User: A glutamate sits on a helix beside a cluster of hydrophobic side chains in my target, a plasmid stabilization protein from Cytophagales.

The target sequence is: MQVYITPRAERNFDSIVDDIKQKWGQKTAKEFIQKVDEIFKLLKNYPLMGQVENNDIRGFQLSRQTRILYRIRDNKIIVLSFFDVRQDPKKKLG

The starting nanobody is: EVQLVESGGGLVQPGRSLTLSCAASGFTTFGLSAGWYRQAPGKQRELVAAISAGGTEYADSVKGRFTISRDNAKNSIYLQMNSLRPEDTALYYCARITRYGGTPEPYYWGQGTQVTVSS

In silico complex, binder last:
């Protein structure tokens, strides 16, 4: 099953990476990116591992700070957003 | 360990075509943004083409001649280079990028593949 990223999720990811890079440096940002890649690999093998949150939307806690929202449709995993509490708690709701 | 491995470079005559490939190992997807850069001798590394969920972007010097694509199942990106010119001679790198603020910013690089266009 392939993983697809929405433009919103990509913008979320880019913003988190930039925030980590500014606050903690490029090495820490690269570690976060690698963790996201590993989680995408897990999602390909275990698409149902996230908790159902609303209709066909699932959530997966990537870390204490970051949650991934995704949907499974037409044998595809569609990543809808990333939320990171270090940036803006209200983004998690929206 | 994460590695990006480019292939498909070589020596070609002007006007010919090449296809570059970049395969990623140690992670599963180019589903996030990626791109091709090049560096000619004595010049700075420059963006050639980028691909993201929002579409593709090309340097003005390659528009209409080069096409970037990706295959998430093979964890690979490609650069189709048509109508090659001597000024396209460079070391070509694939990269993982972010696009914060709309500007591509590379954070992983491959080792590069040489493209030489000459008679």
């Amino acid at each position: 099953m392939q993983v697809y990223i929405t433009p919103r999720a990509e913008r979320n990811f880019d913003s988190i990476v930039d925030d980590i890079k500014q606050k903690w440096g490029q090495k820490t940002a690269k570690e976060f990116i690698q963790k996201v890649d590993e989680i995408f690999k897990l999602l390909k093998n275990y698409p149902l591992m996230g908790q159902v949150e609303n209709n066909d939307i699932r959530g997966f806690q990537l870390s204490r700070q970051t949650r991934i929202l995704y949907r499974i449709r037409d044998n595809k995993i569609i990543v809808l957003s990333f939320f990171d509490v270090r940036q803006d708690p209200k983004k998690k709701l929206g | 360990e994460v590695q990006l491995v480019e292939s498909g470079g070589g020596l070609v005559q002007p006007g010919r075509s090449l296809t570059l490939s970049c395969a990623a190992s140690g992670f599963t997807t180019f589903g996030l943004s990626a791109g091709w850069y090049r560096q000619a001798p004595g010049k700075q590394r420059e963006l050639v083409a980028a691909i993201s969920a929002g579409g593709t972007e090309y340097a003005d010097s390659v528009k209409g001649r080069f096409t970037i694509s990706r295959d998430n199942a093979k964890n690979s990106i490609y650069l189709q280079m048509n109508s090659l010119r001597p000024e396209d001679t460079a070391l070509y790198y694939c990269a993982r990028i972010t696009r914060y603020g709309g500007t591509p910013e590379p954070y992983y690089w491959g080792q590069g593949t040489q493209v030489t266009v000459s008679s």

How do they meet?

Reply: That glutamate, target E10, hydrogen-bonds with the binder's CDR1 and CDR2 loops, while CDR3 lies against helical target residues including D14, V17 and I33. Numbering is sequential along each chain and follows no antibody scheme. All structures and binding outcomes here are computed from models, not measured.

User: What does S33D do in the binder's CDR1?

Reply: It is predicted to be deleterious. Binder S33 hydrogen-bonds to target E10, and with aspartate the nanobody cannot be placed reliably. A likely reason is that a neutral partner for E10 becomes a repelling charge.

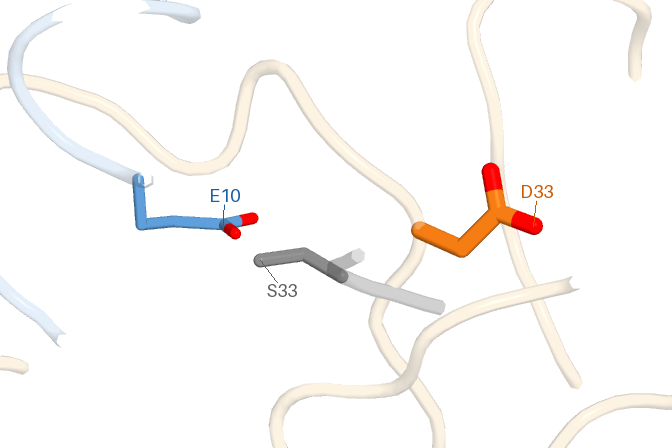
S33D beside target E10, with the old side chain gray, the new one orange and target residues blue. In every panel, a dashed line is a polar contact in that particular model; the text counts only contacts that most of the models share.

User: And T98I, in CDR3?

Reply: This mutation is predicted to be neutral and is not kept. Isoleucine rests against target D14 and V17 just as threonine does. Elsewhere, binder T28 gains contact with target F40, to no evident advantage.

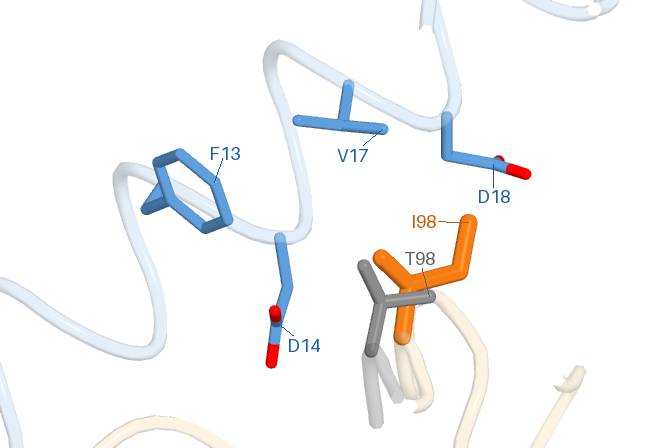
T98I with target F13, D14, V17 and D18.

User: What about Y107D?

Reply: Predicted affinity is lower. Binder Y107, in CDR3, lies against target I33, whereas the variant has no dependable placement. A short, charged side chain is probably poor cover for that hydrophobic surface.

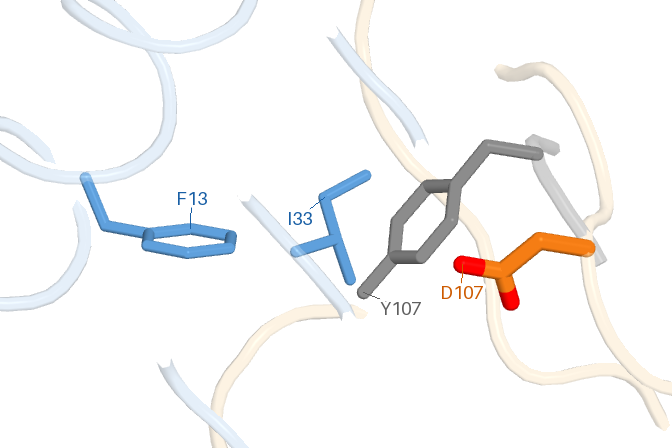
Y107D with target F13 and I33.

User: How does S52D fare in CDR2?

Reply: It is predicted to be deleterious. Binder S52 only grazes target E10, and the variant's position on the target is uncertain. As with S33D, bringing a carboxylate near E10 plausibly causes repulsion.

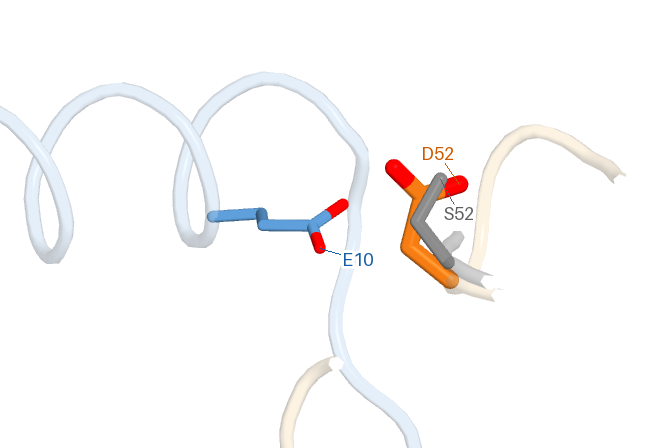
S52D near target E10, with the variant overlaid on the earlier design's pose.

User: What happens with Y100F+E105T+Y107F, all in CDR3?

Reply: The combination has lower predicted affinity. In the starting binder, Y100 contacts target S15 and D18, Y107 contacts target I33, and E105 forms a salt bridge with target K21 while sitting near the like charge of target D18. Threonine would remove both the attraction and the repulsion. The variant gives no trustworthy complex, and the loss cannot be assigned to one mutation.

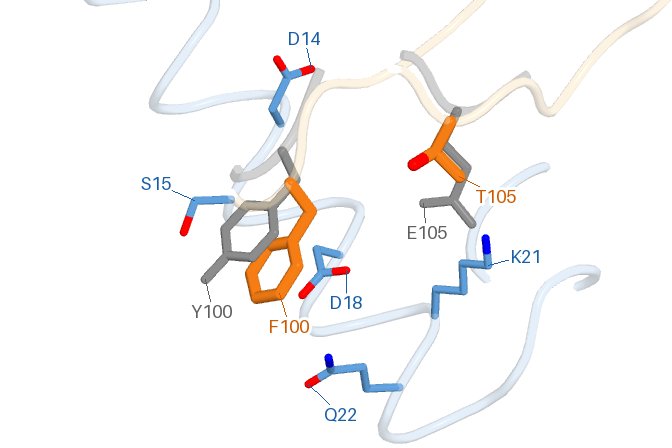
Y100F+E105T with target D14, S15, D18, K21 and Q22.

User: And Y100F alone?

Reply: It is predicted to be deleterious by itself. Its new contacts are unknown because the modelled placement is unreliable. Only a hydroxyl is removed, which suggests that the polar surface around target S15 and D18 disfavors a purely hydrophobic ring.

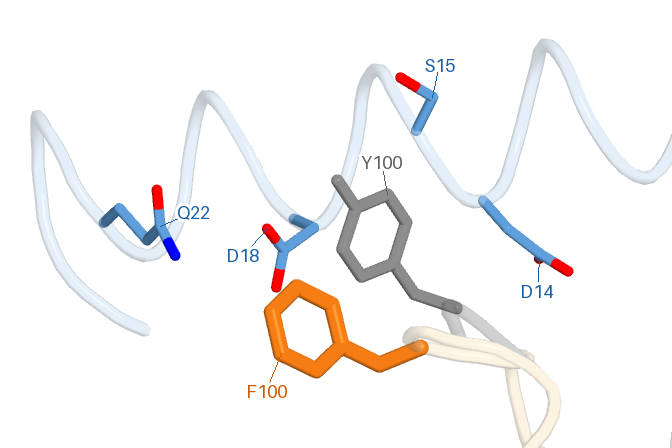
Y100F overlaid on the earlier design's pose, with target D14, S15, D18 and Q22.

User: What does T29R do?

Reply: Predicted affinity is lower. Binder T29, in CDR1, leans on target F40, and no convincing arrangement emerges with arginine. The long, charged side chain may be hard to accommodate beside that ring.

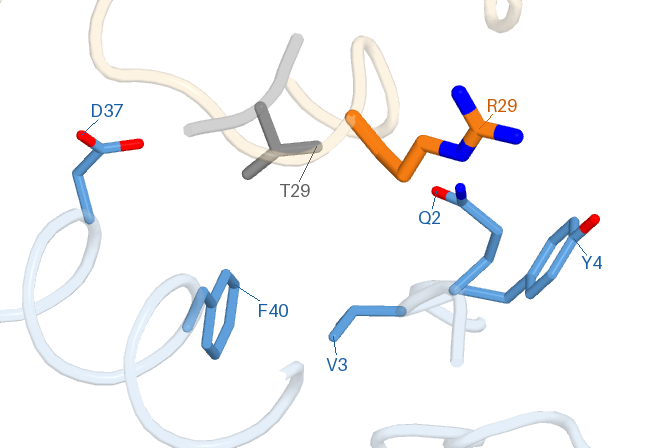
T29R with target Q2, V3, Y4, D37 and F40.

User: How about Y100N?

Reply: It is predicted to be neutral, so the starting nanobody remains the working design. Asparagine trades tyrosine's packing against target S15 and D18 for a hydrogen bond to D18, and binder N72 gains contact with target Y4. Set beside Y100F, this suggests that polarity matters more here than an aromatic ring.

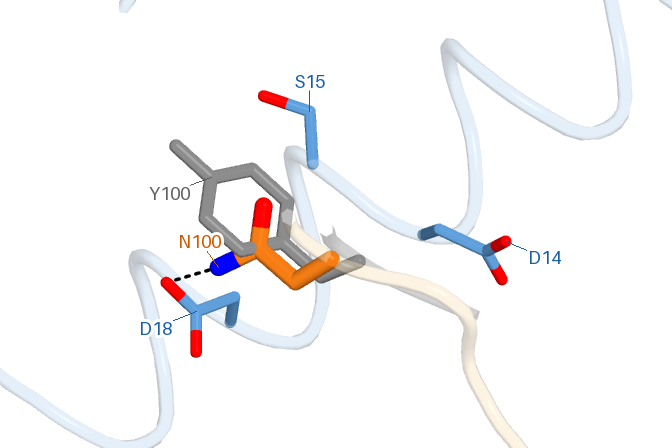
Y100N with target D14, S15 and D18.

User: What comes of A53V+P104Y+Y107F?

Reply: Predicted affinity is higher, and this variant becomes the working design. In CDR2, V53 keeps alanine's contact with target P7 and its backbone hydrogen bond to target E10, and adds packing against E10. Where binder Y107 meets only target I33, F107 also reaches target V17, Q26, A29 and K30, with a backbone hydrogen bond to K30. Binder E105 gains packing against target K21, while binder position 104 makes no lasting contact before or after.

Losing the hydroxyl may let the ring settle among those helical residues, but the mutations arrive together, so none earns the credit alone.

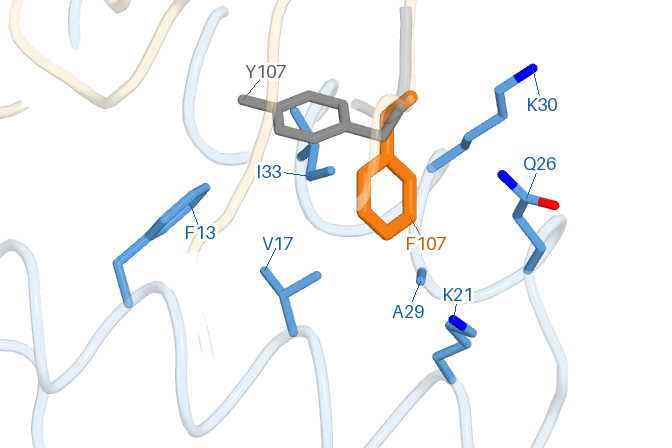
Y107F with target F13, V17, K21, Q26, A29, K30 and I33.

User: What does Y100F do on this background?

Reply: It is predicted to be deleterious. The ring keeps target D18 but exchanges target S15 for Q22, and binder E105 loses its packing against target K21. These surroundings are polar, which again fits a preference for a polar group at this position.

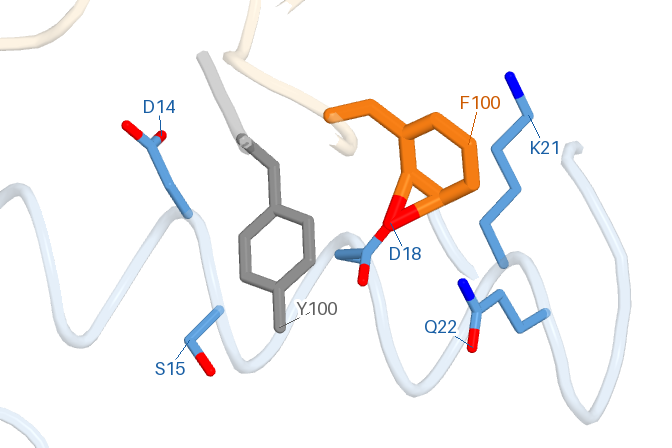
Y100F with target D14, S15, D18, K21 and Q22.

User: And V53D?

Reply: Predicted affinity is lower, so valine stays. Aspartate merely brushes target I5, P7 and E10, giving up valine's packing and backbone hydrogen bond. Farther away, binder Y100 loses target S15, and binder F107 loses target Q26 and its hydrogen bond to target K30. Repulsion from E10 is again a reasonable inference, and it may shift the whole binder.

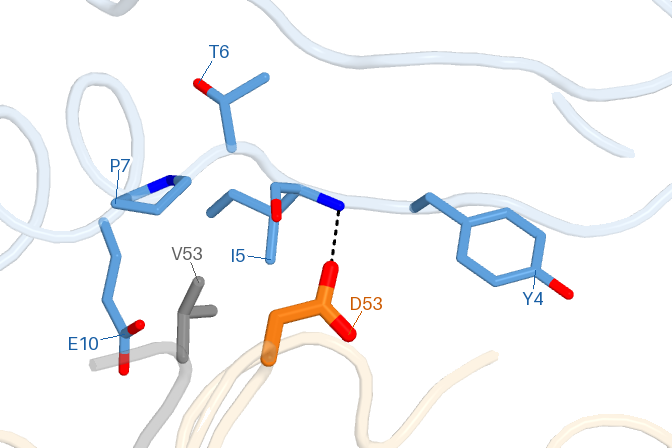
V53D with target Y4, I5, T6, P7 and E10.

User: What is the effect of L32F in CDR1?

Reply: It is predicted to be beneficial and joins the working design. Leucine contacts target I5, E10 and F13, whereas phenylalanine contacts target I5, F13, V36, F40 and F82. The larger ring appears to fill this hydrophobic pocket more completely and gains aromatic neighbors. Here a single mutation accounts for the change.

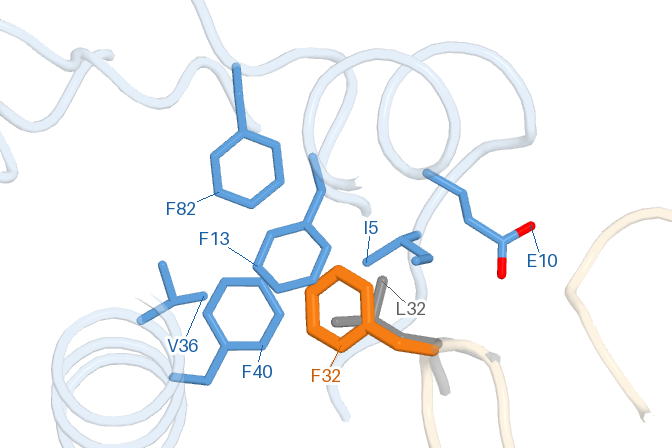
L32F with target I5, E10, F13, V36, F40 and F82.

User: How does F32Y+R99N+Y108Q compare?

Reply: Its predicted affinity is far lower. Binder Y32 keeps target I5, F13 and F40 but loses V36 and F82. In CDR3, N99 preserves the backbone hydrogen bond to target D14, which needs no particular side chain. Binder Q108 has no stable contact, whereas Y108 rests on target K30 and hydrogen-bonds to its backbone and to target Q34. Binder V53, E105 and F107 also lose packing against target I5, K21 and V17, respectively.

A hydroxyl in a hydrophobic pocket and the loss of the Y108 ring could both be costly, but their shares cannot be separated.

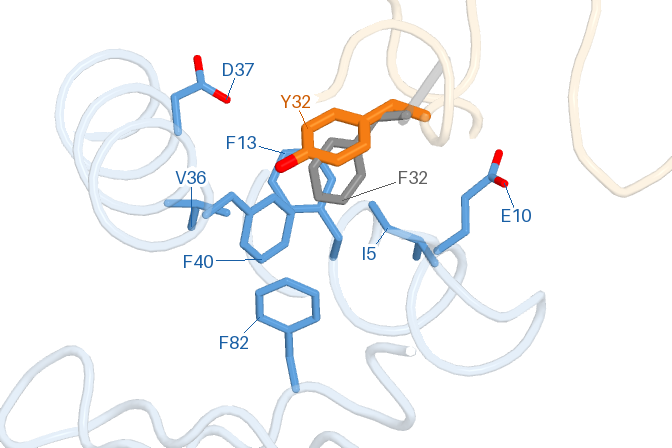
F32Y with target I5, E10, F13, V36, D37, F40 and F82.

User: What about T29S+S52G+Y100K?

Reply: Together they are predicted to be neutral, and none is carried forward. Binder K100 gives up target S15 but forms a salt bridge with target D18. Binder S29 loses threonine's contact with target F40, and G52, like serine, hardly meets target E10. Binder S33 loses its backbone hydrogen bond to E10, and binder Y108 its bond to target Q34. The new charge pair may offset these losses.

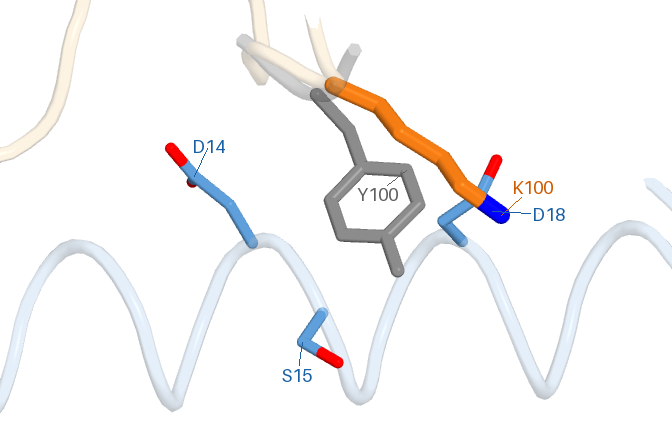
Y100K with target D14, S15 and D18.

User: And F32L+Y100F+F107Y?

Reply: This variant is predicted to be deleterious. Binder L32 no longer reaches target V36, F40 or F82, binder Y107 retreats to target I33 alone, and binder F100 loses target S15. Binder V53 also loses target I5, and binder Y108 its bond to target Q34. The reduced packing agrees with earlier variants, though it does not isolate the effect of position 107.

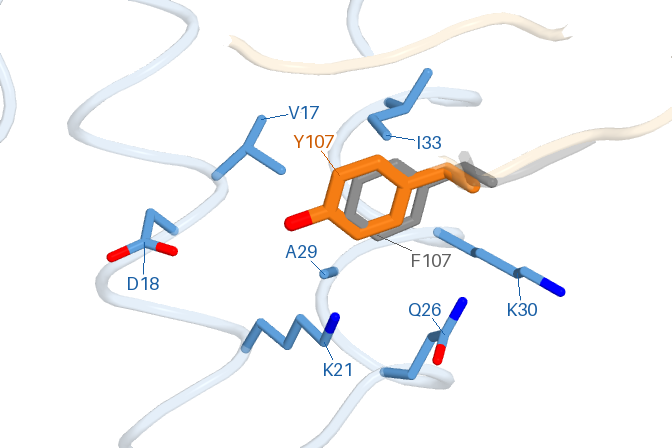
F107Y with target V17, D18, K21, Q26, A29, K30 and I33.

User: What does G31Y do in CDR1?

Reply: Predicted affinity is higher, and the working design takes on Y31. Glycine only skims target I5, while tyrosine lies across target V3, I5 and F40, probably covering hydrophobic surface that glycine leaves open. Nearby, binder T29 gains a hydrogen bond to target D37, binder F27 moves from D37 to target E38, and binder F32 adds contact with target E10. The hydrogen bond from binder Y108 to target Q34 is lost, so it seems dispensable.

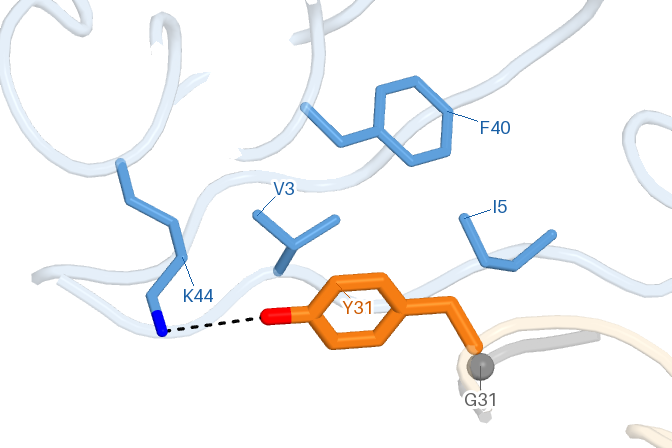
G31Y with target V3, I5, F40 and K44.

User: How does F32W fare?

Reply: It is predicted to be deleterious, so phenylalanine stays. Tryptophan touches the same target residues, and those contacts do not explain the result. Its bulk may displace the loop, since binder G26 and T29 lose their hydrogen bonds to target K41 and D37, respectively. Binder F107 also loses contact with target K30.

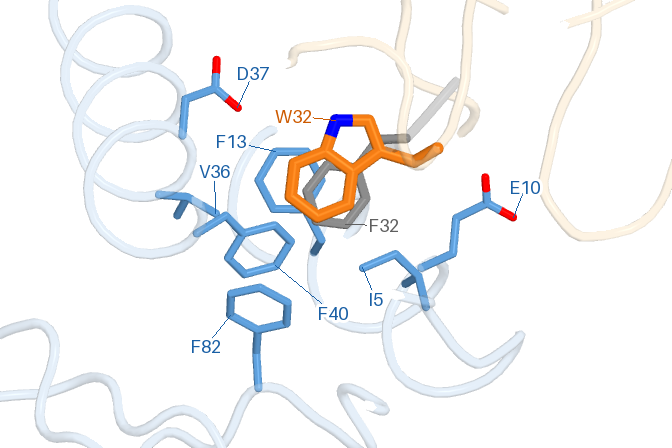
F32W with target I5, E10, F13, V36, D37, F40 and F82.

User: Which design comes out best overall?

Reply: It is the one carrying G31Y+L32F+A53V+P104Y+Y107F. Its predicted affinity is far higher than the starting nanobody's, though confidence in the modelled interface is only moderate.

Its sequence is: EVQLVESGGGLVQPGRSLTLSCAASGFTTFYFSAGWYRQAPGKQRELVAAISVGGTEYADSVKGRFTISRDNAKNSIYLQMNSLRPEDTALYYCARITRYGGTYEPFYWGQGTQVTVSS

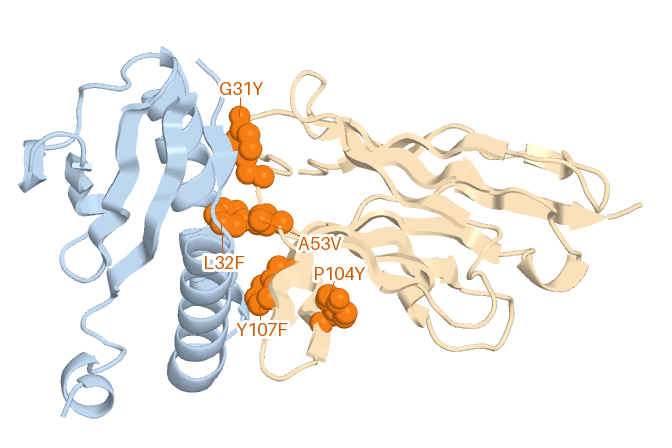
The whole final complex, with the target pale blue, the binder pale orange and side chains that differ from the start as orange spheres.

User: What does this target want from a binder?

Reply: The predictions favor well-fitted aromatic rings on its hydrophobic surfaces. The clearest cases are binder Y31 over target V3, I5 and F40, and binder F32 in the pocket lined by target F13, V36, F40 and F82, where leucine seems too small and tryptophan too large. Binder F107 near target V17 and I33, and binder V53 against target P7, are favored as part of a group of mutations. Binder Y108 adds another ring against target K30 and I33.

Around this core, the predictions favor polar partners, with binder S33 for target E10 and a polar group at binder position 100 for target D18. The best model also retains salt bridges from binder R96 to target D37 and from binder E105 to target K21, though neither is tested alone. The predictions disfavor aspartate at binder positions 33, 52 and 53 around target E10, and likewise binder aspartate at 107, arginine at 29 and phenylalanine at 100.